# Fitting a minibinder to the wall of a beta barrel

Beta strands rich in aromatic and aliphatic side chains, interspersed with polar ones, pose a chemical problem: a partner must cover the oily surface without stranding polar groups out of water. Here the strands belonged to an outer membrane protein beta-barrel domain-containing protein from Aliivibrio.

Target sequence: MRQLYLLLTILFSISAHADKSGYYITTNIENSSVTFLGSQTDLDGGYNIKGGYDFPISDTFYMSVELEYNNMGRFDFDWRNKNQYATSHVDAHFFGANLKYRAYMFESDFFITSMFGYGYYYLDMDVDFYLEDGQLGYIGKGSQSESALGLSYGFEAGYDLSKHITLTAGHNIARAIMDGIGYDFGTTYVGLTYNF

The starting minibinder, 77 residues long, met it mainly through two helices.

Starting sequence: MEKDEKSERARKLEALAQFLREFIESVADGEPFNSAHAYLFLRVVARMLGDDVEVTLEGNRIYVVFNDGEIIVIDLD

Here is the predicted structure of the unmutated complex.
Amino acid sequence: MRQLYLLLTILFSISAHADKSGYYITTNIENSSVTFLGSQTDLDGGYNIKGGYDFPISDTFYMSVELEYNNMGRFDFDWRNKNQYATSHVDAHFFGANLKYRAYMFESDFFITSMFGYGYYYLDMDVDFYLEDGQLGYIGKGSQSESALGLSYGFEAGYDLSKHITLTAGHNIARAIMDGIGYDFGTTYVGLTYNF
Amino acid sequence: MEKDEKSERARKLEALAQFLREFIESVADGEPFNSAHAYLFLRVVARMLGDDVEVTLEGNRIYVVFNDGEIIVIDLD
Repeated sequence: MRQLYLLLTILFSISAHADKSGYYITTNIENSSVTFLGSQTDLDGGYNIKGGYDFPISDTFYMSVELEYNNMGRFDFDWRNKNQYATSHVDAHFFGANLKYRAYMFESDFFITSMFGYGYYYLDMDVDFYLEDGQLGYIGKGSQSESALGLSYGFEAGYDLSKHITLTAGHNIARAIMDGIGYDFGTTYVGLTYNF
Repeated sequence: MEKDEKSERARKLEALAQFLREFIESVADGEPFNSAHAYLFLRVVARMLGDDVEVTLEGNRIYVVFNDGEIIVIDLD
């Protein structure tokens, strides 16, 4: 009898916390930068998509496990010398998982989140080569991809606008080492979550 | 007909090799450059040239090693 009461109490408590428990999907727009070899470069056009599950720990604490695709954006680099011209595009991506700890403040819909991430950071570079000697101009294209596992840490603030819609803004830092070179990523973002 | 295609490919490879040499000379002559972007650029060009050029980074230096034994060192400082 006692164990049945404990089970029902736990089950009832879980039901009482279930308003924001369950599956969710998130999308953010981002401003990211990458720092490597002593140089910081801004990335344009960043966004991410995340999907995960929220677990209630208590009335004020939630834990999430999530998967993320992040298109951190692109930077361009051009080089020109006499009749030679090259255009370069570097795109940065992330695929991985995050563990989140969310704490609601002051018995309100406002919360802060701390998160830890792990996964693959991916740099894609494409270069187009030109000679401006008056005939064809275009010589060809080269490409290279680099990837490595990286770690991230971030924080965000958020507000539950409704039962289903949450607004968030945050900052994430990450590091990946590719071919012995350290790449540091910094991302500031704002987005929306739909809770199923 | 295939002879023309092989000649065109060889001409393009020679143009890329010359592109690489002039880029390295521009950097060696102290022209302003972003060392991070230069490294990525050199890696792509070296890959397009295959076994003829190897680009490596050790410490604060980029080593460009040519098939004929020539070595060019670029300091990132």

All structures were modelled, and all effects on binding were computed from those models rather than measured. Every swap was made in the binder, on the current lead, and was carried forward only if its variant outranked that lead.

## 1. Lys12Arg

Lys12, in helix 1, lay against target Ile139. With arginine, the ranking was essentially unchanged. Arg12 kept the contact, probably because either long side chain offers a hydrocarbon stem.

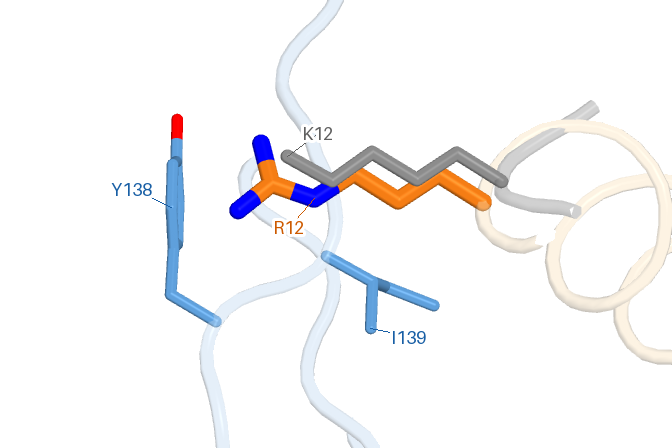
Lys12Arg near target Tyr138 and Ile139, with the old side chain gray, the new one orange and target residues blue. Each close-up shows one of several predicted models, with close polar atoms joined by dashes; the discussion ignores those that don't recur across predictions.

## 2. Leu40Lys, Arg47Lys

In helix 2, Leu40 rested on target Phe36 and Met125, while Arg47 grazed Ser143 and Gln144. Predicted affinity held level. Lys40 kept leucine's contacts and formed a salt bridge with target Glu146; Lys47 hydrogen-bonded to the Ser143 backbone. The cost of shedding water may have offset these bonds.

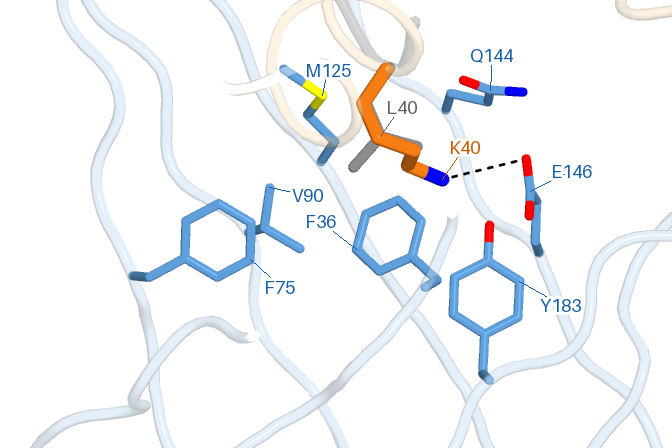
Leu40Lys among target Phe36, Met125 and Glu146.

## 3. Glu22Asn, His37Glu

Glu22, in helix 1, hydrogen-bonded to target Gln84. His37, in helix 2, bonded to target Thr41 and touched Phe75 and Phe77. The variant ranked alongside the lead. Asn22 preserved its bond, while Glu37 retained only Phe77, suggesting that histidine's bond was dispensable.

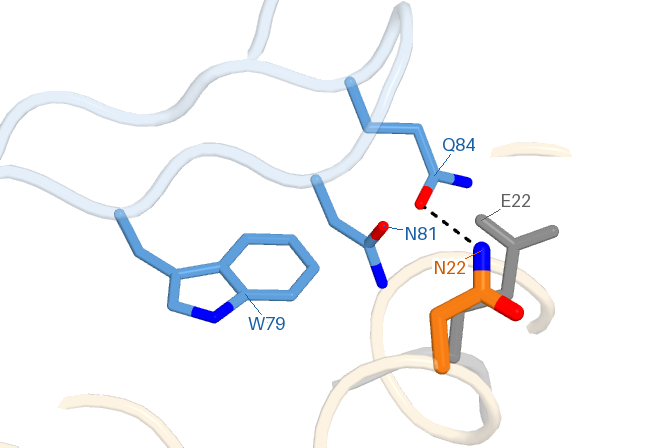
Glu22Asn near target Trp79, Asn81 and Gln84.

## 4. His37Ile

His37, with its bond to target Thr41 and its aromatic neighbors, was next swapped alone. The variant was predicted to bind better and became the current lead. Ile37 nestled against Thr41, Phe75 and Phe77, and binder Asn34 moved its hydrogen bond from target Ser39 to Thr41. A branched hydrocarbon likely suited the phenylalanines, with Asn34 satisfying the threonine.

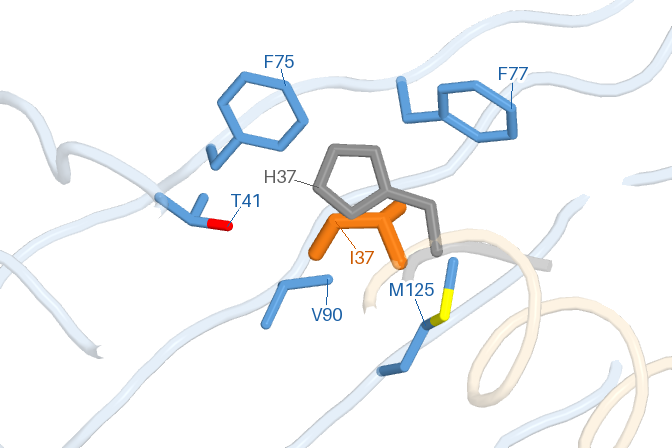
His37Ile beside target Thr41, Phe75 and Phe77.

## 5. Ala15Ser, Phe41Ala

Ala15, in helix 1, only brushed target Gln84; Phe41, in helix 2, sat among Phe77, Ala86, Met125 and Val127. This pair ranked far lower, and the binder could no longer be placed reliably. Losing the central ring was the likelier cause, although neither swap was tested alone.

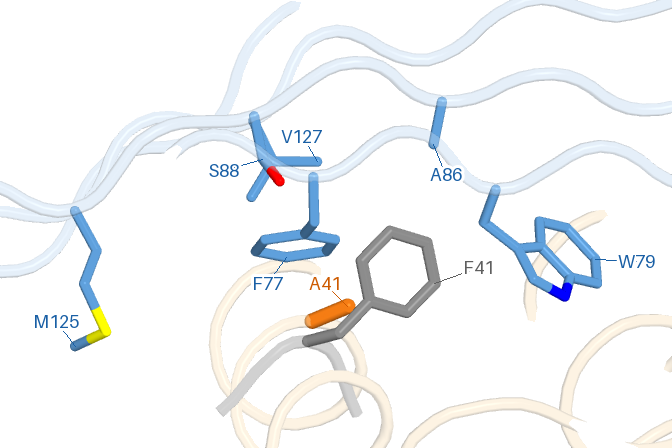
Phe41Ala amid target Phe77, Ala86, Met125 and Val127.

## 6. Ser35Asn

Early in helix 2, Ser35 skimmed target Leu37 and Ser39. The swap was computed to be neutral. Asn35 made only glancing contact with Ser39, as might be expected at the interface's edge.

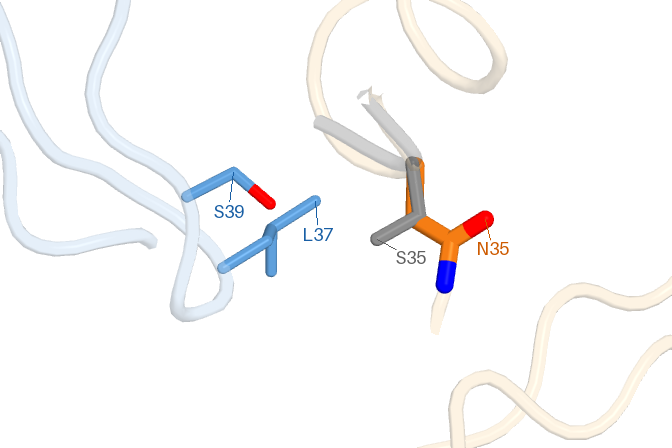
Ser35Asn near target Leu37 and Ser39.

## 7. Phe19Ile, Arg43Lys, Asn60Arg

Phe19, in helix 1, contacted target Trp79, Gln84, Ala86 and Phe129. Arg43, in helix 2, paired with target Glu146 and Asp179, and loop residue Asn60 had no lasting partner. Predicted binding was much stronger, and all three swaps were kept.

Ile19 held phenylalanine's contacts except Ala86, Lys43 maintained the salt bridges, and Arg60 hydrogen-bonded to the backbone of target Leu37. Helix 1 also gained contacts with target Trp79, Leu136 and Ile139. The smaller residue perhaps let that helix settle, but the credit could not be divided.

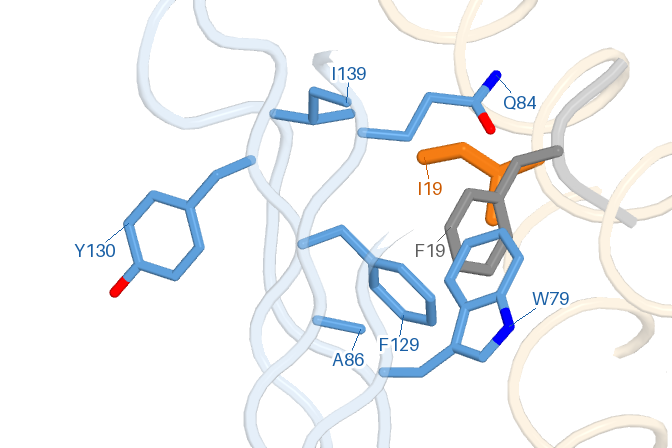
Phe19Ile among target Trp79, Gln84, Ala86 and Phe129.

## 8. Glu22Asn, Pro32Val

Glu22 now touched target Trp79 and Gln84, bonded to Asn81 and paired with Lys82; loop residue Pro32 had no consistent contact. Predicted affinity was higher, making this the current lead.

Asn22 stayed against Trp79 and bonded to Gln84, giving up the salt bridge. Val32 reached target Phe77, and binder Ser26 gained a bond to Trp79. Covering more aromatic surface plausibly helped, though neither swap was isolated.

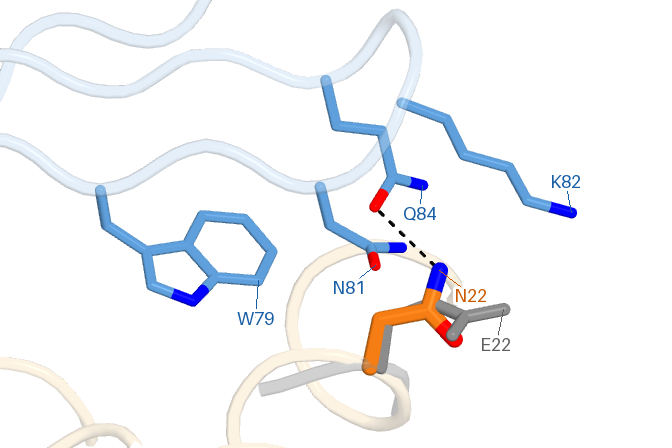
Glu22Asn beside target Trp79, Asn81, Lys82 and Gln84.

## 9. Arg11Val, Ile19Tyr, Leu57Val

In helix 1, Arg11 grazed target Leu136, and Ile19 met Trp79, Gln84 and Phe129. Leu57, on the first strand, touched target Leu37 and Ile181. The combination was computed to be strongly unfavorable.

Val11 lost touch and Val57 kept its partners. Tyr19 added contacts, including hydrogen bonds to the backbone of target Tyr85 and Tyr130, while binder Ser26 lost its Trp79 bond. The ring may have displaced helix 1, but the contacts did not clearly explain the drop.

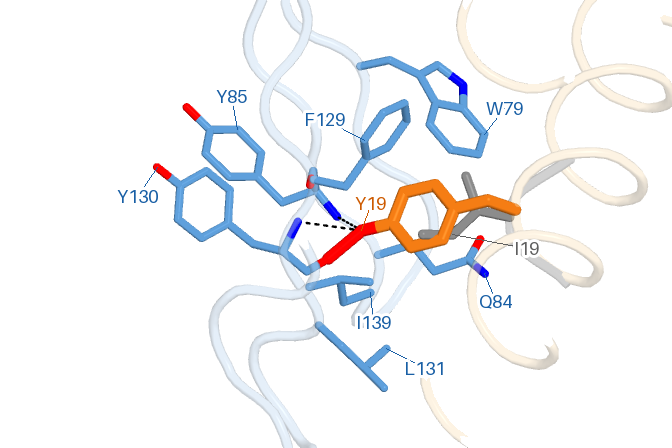
Ile19Tyr among target Trp79, Tyr85, Phe129 and Tyr130.

## 10. Ser26Asp, Ala36Ser, Ile72Phe

Ser26, in helix 1, bonded to target Trp79; Ala36, in helix 2, abutted target Phe36; Ile72, on the third strand, had no regular partner. The ranking scarcely moved. Asp26 bonded to Trp79 and Asn81, Ser36 to the backbone of target Phe36 and Ser39, and Phe72 remained unengaged. The added bonds probably just replaced bonds to water.

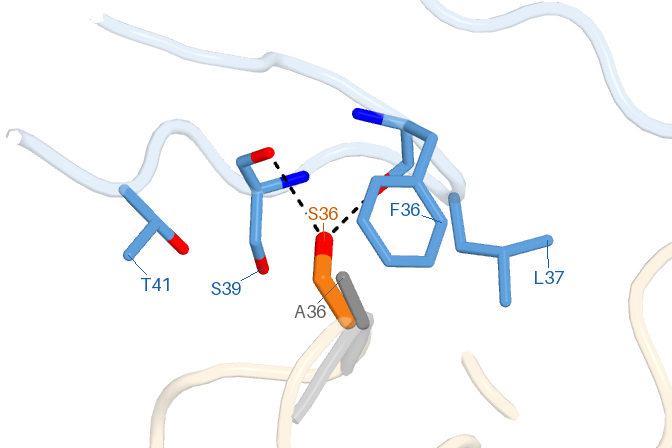
Ala36Ser near target Phe36 and Ser39.

## 11. Phe23Leu, Ala36Arg, Arg60Glu

Phe23, in helix 1, spanned target Phe77 and Trp79. Ala36 touched target Phe36, and Arg60 bonded to the Leu37 backbone. Predicted binding was far weaker.

Leu23 lost Phe77, Glu60 disengaged, Arg36 lay against target Phe36 and Leu37, and binder Ser26 left Trp79. Reduced aromatic cover, a lost hydrogen-bond donor or a bulky charge beside hydrophobic residues could each have contributed.

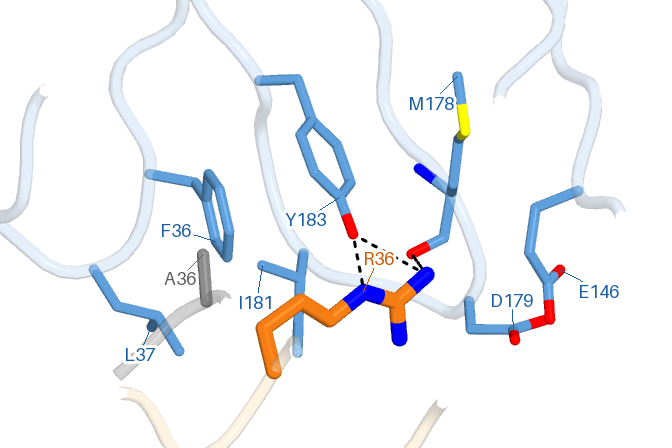
Ala36Arg beside target Phe36 and Leu37.

## 12. Val32Thr, Phe41Glu

Val32 leaned on target Phe77, which Phe41 also touched, along with Ala86, Met125, Val127 and Phe129. The variant was predicted to bind much worse.

Thr32 lost its contact. Glu41 bonded to target Ser88 but abandoned Ala86, Val127 and Phe129. Burying a carboxylate here was probably costly, and both variants lacking Phe41 had now fallen sharply, though each carried another swap.

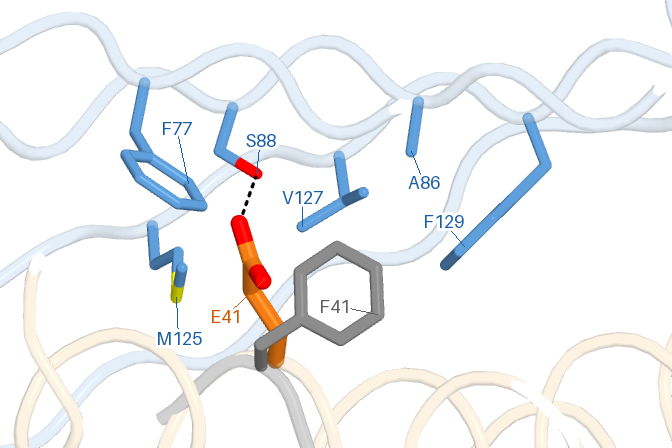
Phe41Glu amid target Phe77, Ser88, Met125 and Val127.

## 13. Arg11Leu, Gln18Met, Lys43Tyr

Arg11 and Gln18, in helix 1, brushed target Leu136 and Gln84 respectively; Lys43 by now rested on Gln144 without its salt bridges. Predicted affinity was lower.

Leu11 settled against Leu136, Met18 stayed peripheral and Tyr43 retained Gln144. Binder Val44 lost target Met125. Removing positive charge near target Glu146 and Asp179 may have mattered, but the cause remained uncertain.

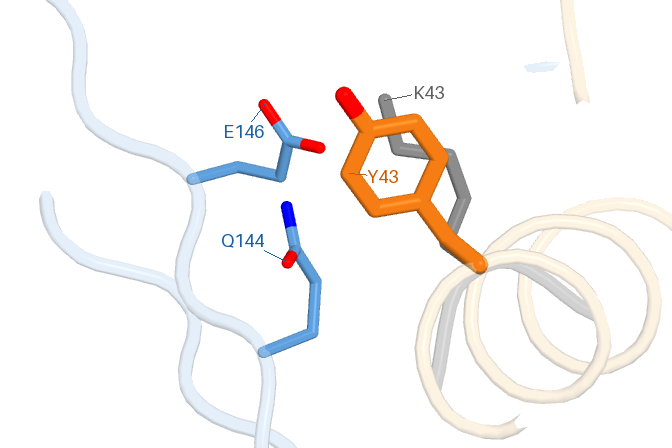
Lys43Tyr near target Gln144 and Glu146.

## 14. Asp4Ser

Asp4, early in helix 1, made no persistent contact. The variant ranked level with the lead. Ser4 likewise stayed clear of the target, presumably too distant to matter.

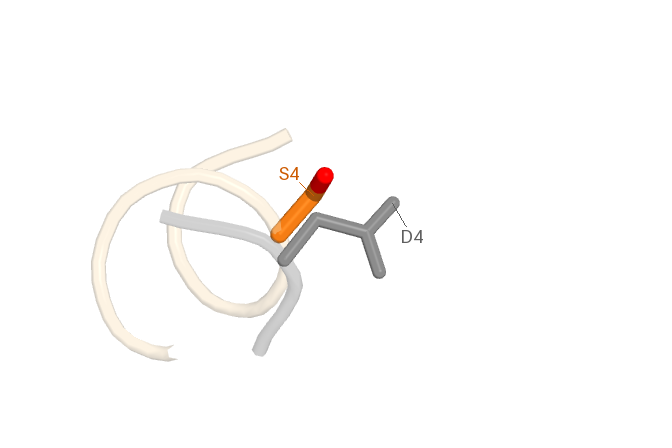
Asp4Ser, with no target residue close enough to draw.

## 15. Ser35Asn

Ser35 now made a backbone hydrogen bond to target Ser39. With asparagine, predicted binding was about the same. Asn35 kept that bond, added one to the target Leu37 backbone and touched Phe36 and Ser39, apparently for little net gain.

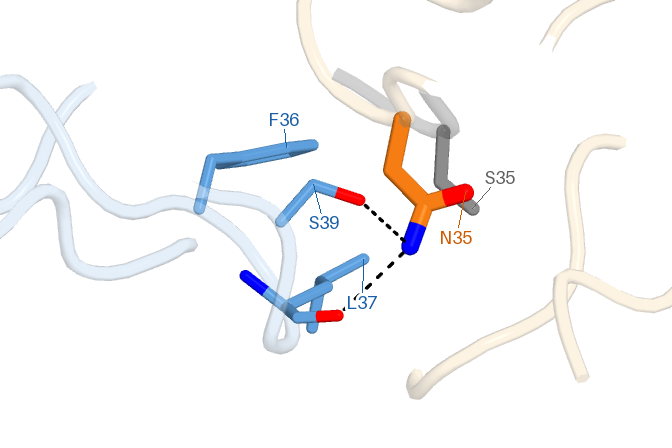
Ser35Asn beside target Phe36, Leu37 and Ser39.

## 16. Ser26Asp, Lys43Arg, Arg47Lys

Ser26 bonded to target Trp79, Lys43 lay along Gln144, and Arg47 skimmed Ser143 and Gln144. Predicted affinity did not shift appreciably. Asp26 bonded to Trp79 and Asn81, Arg43 paired with Glu146 and Asp179, and Lys47 bonded to the Ser143 backbone. Competition from water again offered a plausible explanation.

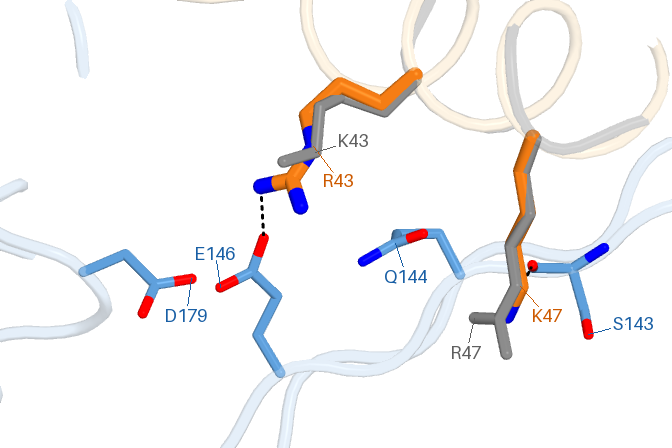
Lys43Arg and Arg47Lys near target Ser143, Gln144, Glu146 and Asp179.

## What the predictions favored

Variant 8 was the best overall, ranking far higher than the start with a confidently modelled interface. It carried Phe19Ile, Glu22Asn, Pro32Val, His37Ile, Arg43Lys and Asn60Arg.

Final sequence: MEKDEKSERARKLEALAQILRNFIESVADGEVFNSAIAYLFLKVVARMLGDDVEVTLEGRRIYVVFNDGEIIVIDLD

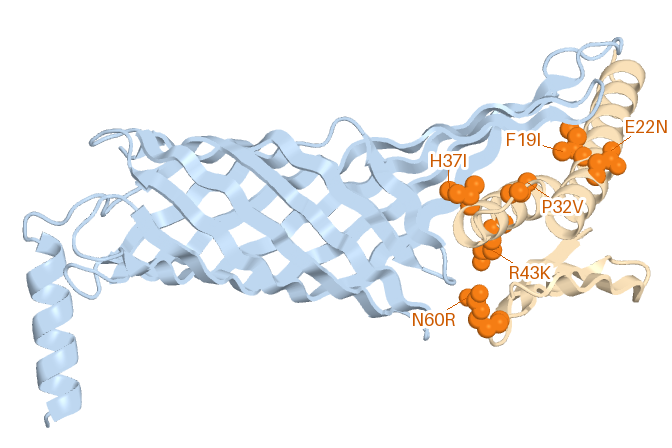
The final complex, with the target pale blue, the binder pale orange and side chains differing from the start as orange spheres.

The predictions favored hydrophobic cover for target Phe75, Phe77, Trp79, Met125, Val127 and Phe129. In the binder, that meant aromatic rings at 23 and 41 and branched aliphatic residues at 19, 32 and 37; only Ile37 earned its place alone. Binder Leu16, Val44, Val45 and Met48 extended the cover but were never varied.

Around this core, the higher-ranked designs had a small residue at binder position 36, hydrogen-bonding side chains at 22 and 26, and basic ones at 43 and 60. Extra polar bonds at the edges generally brought no predicted gain. Judging from combined swaps, the changes to avoid were shrinking or charging Phe41, tyrosine at 19 or 43, leucine at 23, arginine at 36 and glutamate at 60.